# A minibinder on the surface loops of Dictyostelium superoxide dismutase 4

The surface that this binder covered on superoxide dismutase [Cu-Zn] 4, from Dictyostelium discoideum, consisted mostly of loops, with exposed backbone and a mix of hydrophobic and acidic side chains. The 66-residue minibinder faced it with two helices and nearby loops.

Target sequence: MVKAICVVKGAVVNGTIIFSQENEGSPVYVNGTISGLSGGLHGFHIHEFGDTSNGCLSAGAHFNPFHVEHGGPNSAIRHVGDLGNITSCPSSKVANVLIQDNVISLFGDLSIIGRTLVVHENQDDLGLGGNLSKTTGNAGARVACGILAKI

Starting binder: QRRRLSNADYRFLYRLKRRAERRGDERGVERIREAVATNNARSLLSLAPAADDGERAYLAEIIRRQ

A model of the two together, with the target as the first chain:
């Protein structure tokens, strides 16, 4: 079992996310809460660099080690970091995050430990829209982020 | 519908990509990118000539799941 913690921080958006993986090759479970997030769907991605020296911008693009197109977590073609959307309740502004992903890993050369989780302003269109769908999913600005640390 | 690649499949393909990079095999790197970008039997099978017996067996398993 490997675990990682991510404390996401932004101006008004904040939260704590725990990643866990039983063994190499097992699914990764992603659990936590994010507060201060406007109602609806928000893009939720692992970005390449564990660098928050310039806020969330220094984290770089989605973690995409094979240089392929953006997709949703259930797409046949996706960035490794493509975790899709989280949903925030309009009244509470809280997103309860519960994700099981079979692509990300906490083991080996493709480990997401030490990279940055980013919460976006807008809904990720999962590569199905126009404009920047195949690169960013049109998810927009980065409203909170945090580096994944092993625990 | 094509089955999604697992993290084990990505780890395997990444090992092949790193080996191709170390050898300066630019065409091999592009074949690996194409295999992930299309995730289909044809593109995955294109990796077989540069693979050893164990790697070809794993490729066959990925393809079987398509």
């Amino acid at each position: 079992m490997v675990k990682a913690i991510c404390v996401v921080k932004g101006a008004v958006v904040n939260g704590t996310i725990i990643f866990s993986q039983e063994n190499e090759g097992s699914p990764v479970y992603v659990n936590g809460t994010i507060s201060g997030l406007s109602g609806g769907l928000h893009g939720f991605h692992i970005h390449e660099f564990g660098d928050t020296s310039n806020g969330c911008l220094s984290a770089g693009a989605h973690f995409n080690p094979f240089h392929v197109e953006h997709g949703g977590p259930n797409s046949a073609i996706r960035h490794v970091g493509d975790l899709g959307n989280i949903t925030s309740c309009p009244s509470s502004k809280v997103a309860n995050v519960l994700i099981q992903d079979n692509v990300i890993s906490l083991f080996g050369d493709l480990s997401i430990i030490g990279r940055t989780l980013v919460v976006h302003e807008n809904q990720d269109d999962l590569g199905l829209g126009g404009n920047l769908s195949k690169t960013t999913g049109n998810a927009g600005a980065r409203v909170a982020c945090g580096i994944l640390a092993k625990i | 519908q094509r089955r999604r690649l697992s993290n084990a499949d990505y780890r395997f393909l990444y090992r092949l990509k790193r080996r191709a990079e170390r050898r300066g095999d630019e065409r091999g790197v592009e074949r690996i990118r194409e295999a992930v970008a299309t995730n289909n039997a044809r593109s995955l099978l294109s990796l077989a000539p540069a693979a050893d017996d164990g790697e070809r067996a794993y490729l066959a398993e990925i393809i079987r799941r398509q």

Every complex described here was modelled, and every binding outcome was predicted from those models rather than measured. Each variant was built from the best design so far and ranked against it, with changes made only to the binder.

## The N-terminal loop and the start of the first helix

The first variant combined Arg4→His and Arg11→Lys. Arg4, in the N-terminal loop, had lain against target Asn74 and Ser75, hydrogen-bonding to the Asn74 backbone, while Arg11, on the first helix, had formed a salt bridge with target Glu24. The variant was a better predicted binder, and both changes were kept. His4 rested on target Asn74, Ala76 and Val103, and Lys11 preserved the bridge. The new packing may have helped, but neither change was tested alone.

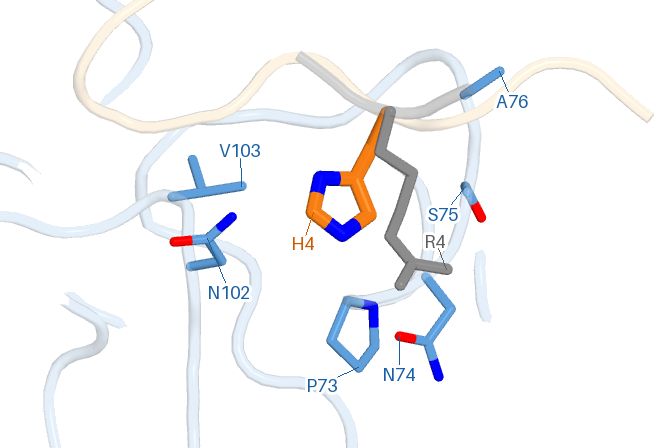
Arg4→His near target Asn74, Ala76 and Val103, with the old side chain gray, the new one orange and target residues blue. In every panel, a dashed line is a polar contact in that particular model; a bond that most other predictions lack is treated as absent in the text.

Next came Asn7→Tyr and Ile32→Leu. Asn7, on the first helix, had hydrogen-bonded to the target backbone at Ser26, Asn102 and Ile104; Ile32, on the second, had touched target Phe66. This pair was predicted to be deleterious and was dropped. Tyr7 bonded to target Glu24 instead, and Leu32 made no lasting contact. A bulky ring probably could not reproduce the backbone bonds of a small amide, although the lost packing may also have mattered.

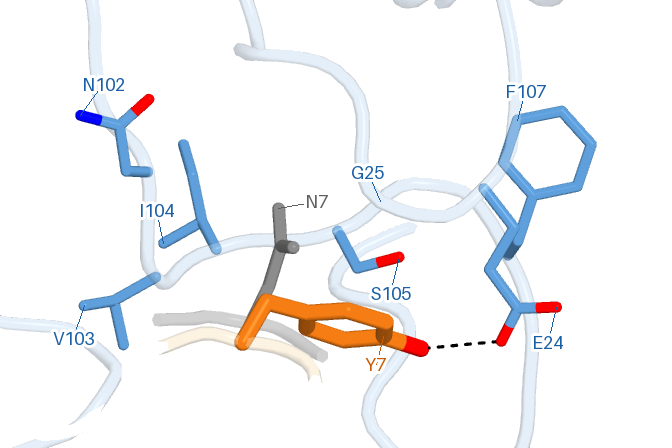
Asn7→Tyr among target Glu24, Gly25, Asn102 and Ile104.

Another variant joined Asn7→Ala with Arg18→Gln and Arg33→Val. Asn7 had supplied those backbone bonds, Arg18 on the first helix had paired with target Asp109, and Arg33 on the second had only grazed target Phe66, His67 and Val68. It was expected to be a much weaker binder and was set aside. The binder could not be placed reliably, plausibly because an amide and a salt bridge had been removed together.

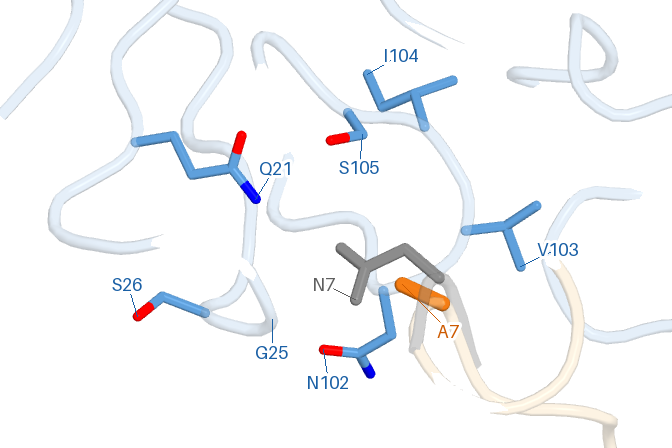
Asn7→Ala with target Gly25, Ser26, Asn102 and Ile104.

## The middle of the first helix

Ser6→Asn, Tyr10→Arg and Asn39→Ala were made together. Tyr10 had packed against target Phe66, Val80 and Val103. In the binder's loops, Ser6 had brushed target Asn102, and Asn39 had bonded to the backbone of target Ala76. The result, a far poorer predicted binder, was discarded. It sat differently, with none of the new residues in steady contact. A charge facing hydrophobic side chains was a likely cause, though not an isolated one.

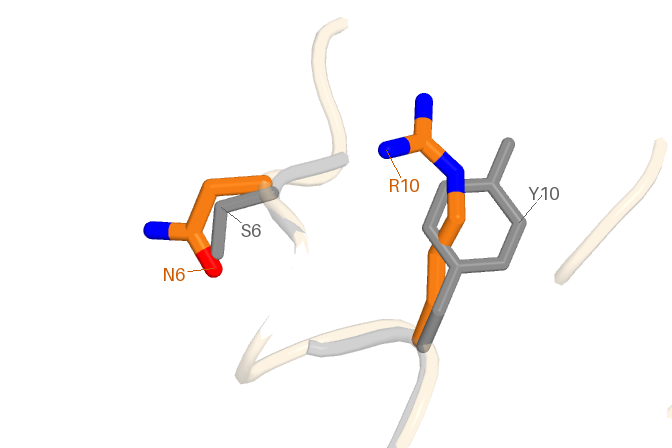
Tyr10→Arg and Ser6→Asn, with the old binder laid onto the new pose.

Tyr14→Met, made alone, replaced a ring that had lain against target Phe66, Asp109 and Leu110. It was predicted to be strongly deleterious, so tyrosine stayed. The binder took another position, in which Met14 had no consistent partner. A flexible hydrophobic chain apparently could not stand in for the broad ring.

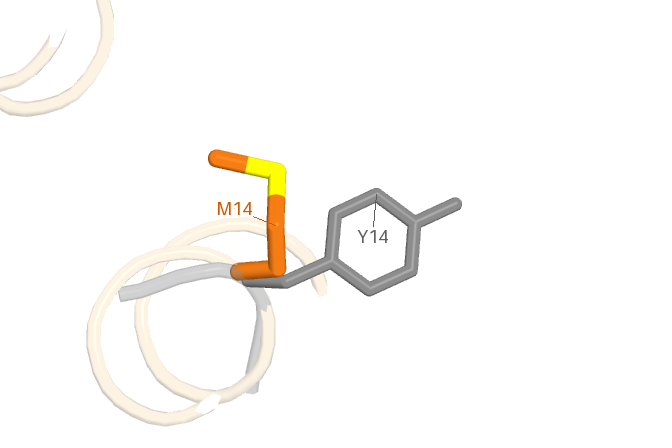
Tyr14→Met, with the old binder superimposed on the new pose.

## The N-terminal edge of the interface

His4→Met, Ser6→Asn and Lys11→Arg followed. His4 had touched target Asn74, Ala76 and Val103, Ser6 had skimmed target Asn102, and Lys11 had paired with target Glu24. Expected to be a slightly stronger binder, this became the best design so far. Met4 lay against target Pro73 and Asn74, Asn6 remained peripheral, and Arg11 kept the bridge, while binder Asn39 lost its hydrogen bond. These contacts did not clearly explain the gain.

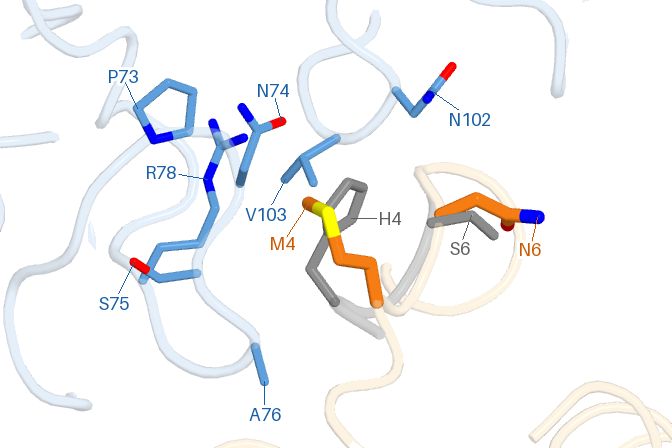
His4→Met and Ser6→Asn near target Pro73, Asn74 and Asn102.

Arg3→Lys and Ala8→Arg altered a loop residue with no regular target contact and a first-helix residue that just reached target Gly25. The pair was predicted to be about neutral and was not retained. Neither new side chain engaged the target any further, which probably explained the result.

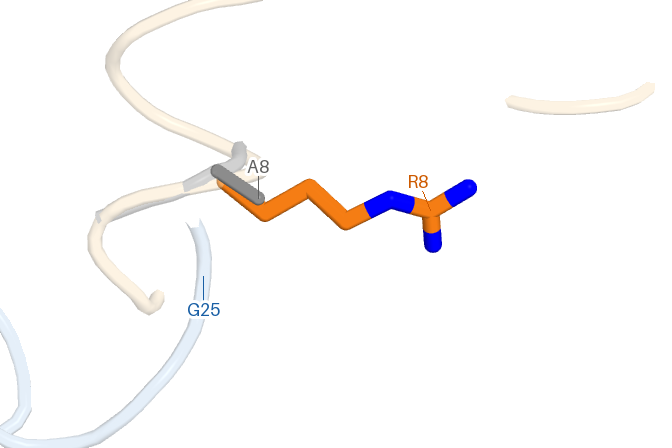
Ala8→Arg beside target Gly25.

## Both helices around target Phe66

Lys17→Ile changed a first-helix residue that had leaned on target Phe66. It was predicted to be slightly beneficial and was carried forward. Ile17 met the same ring, which may have preferred a wholly nonpolar neighbour. Contacts also moved elsewhere: binder Arg2 gained packing against target Ala76 and Ile77, while binder Ile32 left Phe66.

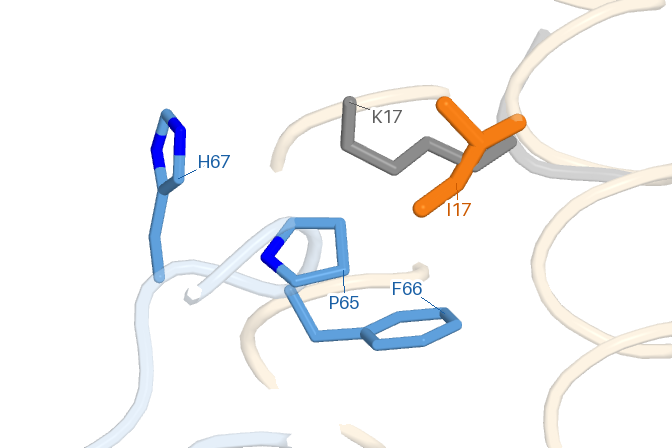
Lys17→Ile beside target Pro65, Phe66 and His67.

Arg33→Tyr was paired with Asn39→Thr. By now Arg33 lay along target Phe66 and His67, hydrogen-bonding to His67 and the Pro65 backbone. Asn39 had regained its bond to target Ala76 and touched Ile77 beside it. Predicted binding was essentially unchanged, and the variant was not adopted. Tyr33 kept the packing without the hydrogen bonds, and Thr39 made only glancing contact, suggesting that those bonds were dispensable here.

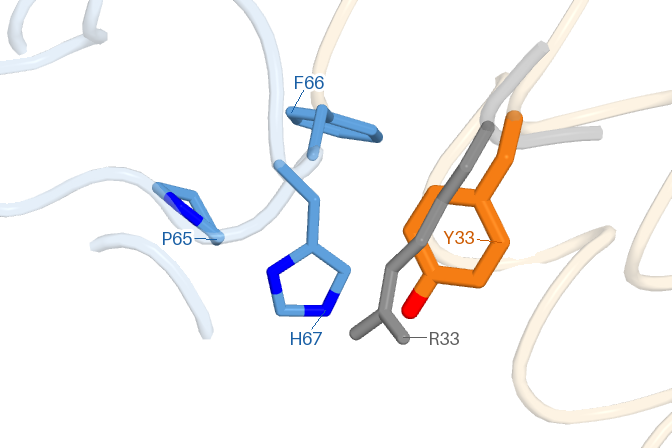
Arg33→Tyr next to target Pro65, Phe66 and His67.

Arg33→Val then replaced that same arginine on its own. This variant was a much poorer predicted binder and was rejected. Val33 scarcely reached target Phe66, and the binder's N-terminal loop lost some packing. Given the tyrosine result, the position seemed to need a side chain long enough to cover target Phe66 and His67.

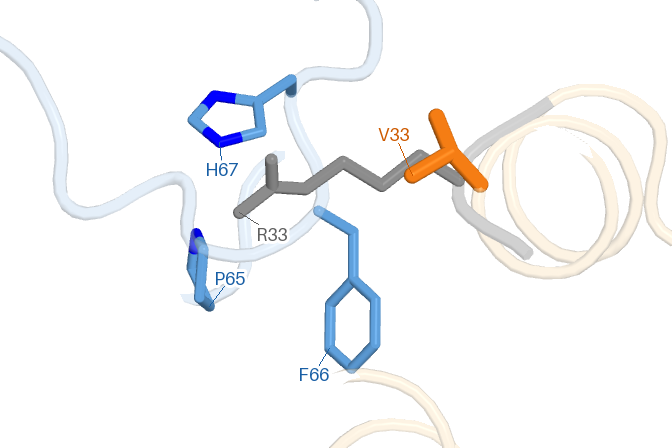
Arg33→Val with target Pro65, Phe66 and His67.

Ile17→Phe and Arg18→Asn changed neighbours that had, respectively, touched target Phe66 and formed a salt bridge with target Asp109. Together they were predicted to be highly deleterious, and neither was kept. Phe17 reached target Phe66 and His67, but Asn18 had no stable partner and the binder shifted. The missing bridge, the larger ring or both could have been responsible.

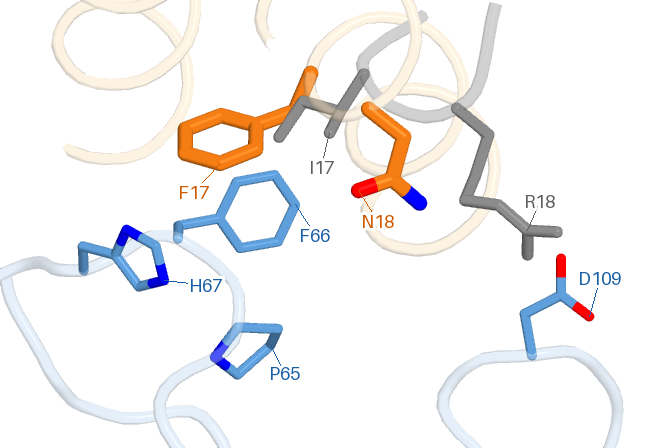
Ile17→Phe and Arg18→Asn near target Phe66, His67 and Asp109.

## Along the contact face of the first helix

Asn7→Pro and Tyr10→Arg replaced the amide bonded to the target backbone and the ring resting on target Phe66 and Val103. A far weaker binder was expected, and the variant was dropped. No dependable arrangement of the complex emerged. Proline cannot donate hydrogen bonds and arginine suits a hydrophobic patch poorly, so either might have disrupted the fit.

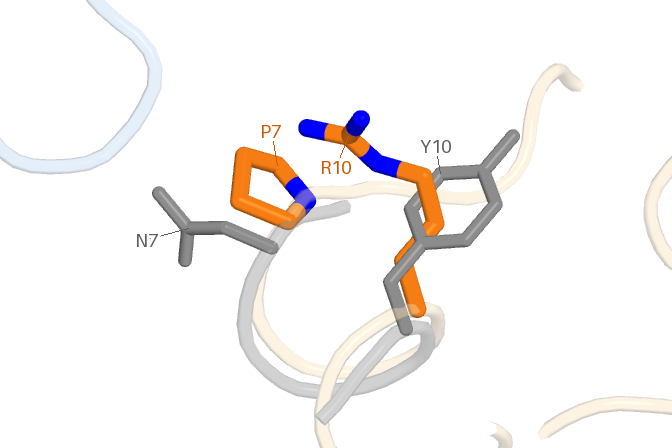
Asn7→Pro and Tyr10→Arg, with the old binder overlaid on the new pose.

Arg2→Phe came with Tyr14→Lys. Arg2 had contacted target Ala76 and Ile77, and Tyr14 had spanned target Pro65, Phe66, Asp109 and Leu110. The combination gave a far poorer predicted binder and was left behind. Phe2 only grazed target Asn74, while Lys14 retained just Phe66 and Leu110. This fitted a need for a ring at binder position 14, although the loop change may have contributed.

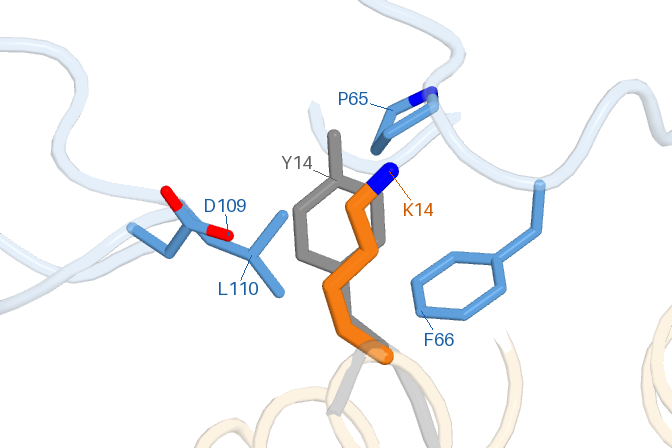
Tyr14→Lys among target Pro65, Phe66, Asp109 and Leu110.

Arg11→Tyr and Arg33→Leu replaced the partner of target Glu24 and the arginine lying along target Phe66 and His67. These changes were predicted to be severely deleterious and were not kept. The binder's placement was too uncertain to assign contacts, but lost charge pairing and shorter reach were plausible causes.

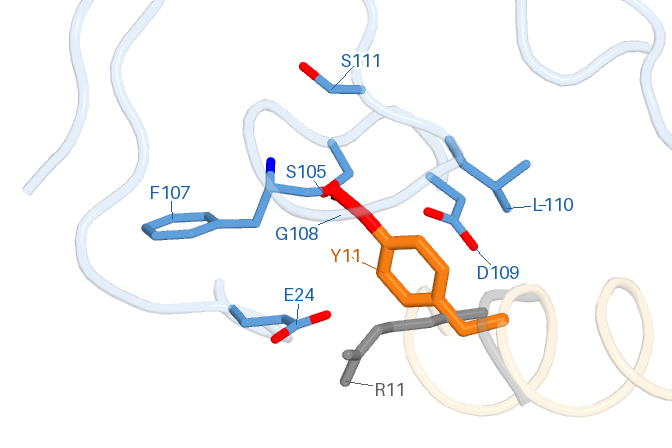
Arg11→Tyr near target Glu24, Ser105 and Asp109.

## The whole interface

The best design overall carried Arg4→Met, Ser6→Asn and Lys17→Ile, with position 11 back at arginine. It was expected to be a much stronger binder than the starting design, and its interface was modelled with confidence.

Final binder: QRRMLNNADYRFLYRLIRRAERRGDERGVERIREAVATNNARSLLSLAPAADDGERAYLAEIIRRQ

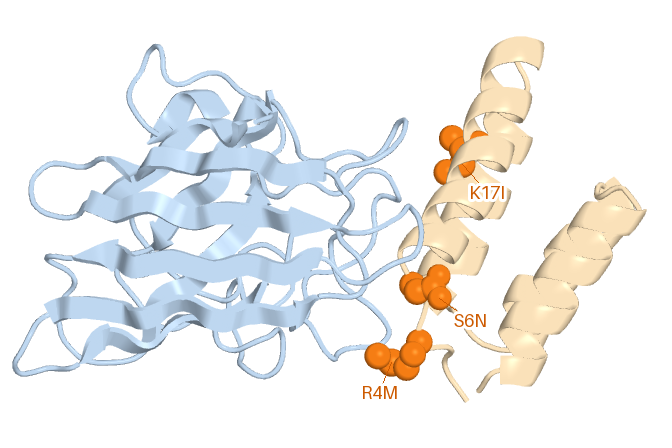
The final complex, with the target pale blue, the binder pale orange and side chains that differ from the start as orange spheres.

The predictions favored a binder that surrounded target Phe66 with tyrosines at positions 10 and 14, supported by nonpolar Leu13, Ile17 and Val36, and a long side chain, arginine or tyrosine, at 33. They also favored asparagine at 7 to meet the target backbone, a positive charge at 11 for target Glu24, and arginine at 18 for target Asp109. Only the preferences at 14, 17 and 33 had support from single changes; the rest were inferred from contacts and combinations. Binder positions 3, 4, 6 and 8 tolerated substitution. The changes to avoid, on these predictions, were removing either tyrosine ring, replacing Asn7, shortening residue 33 or giving up either salt bridge.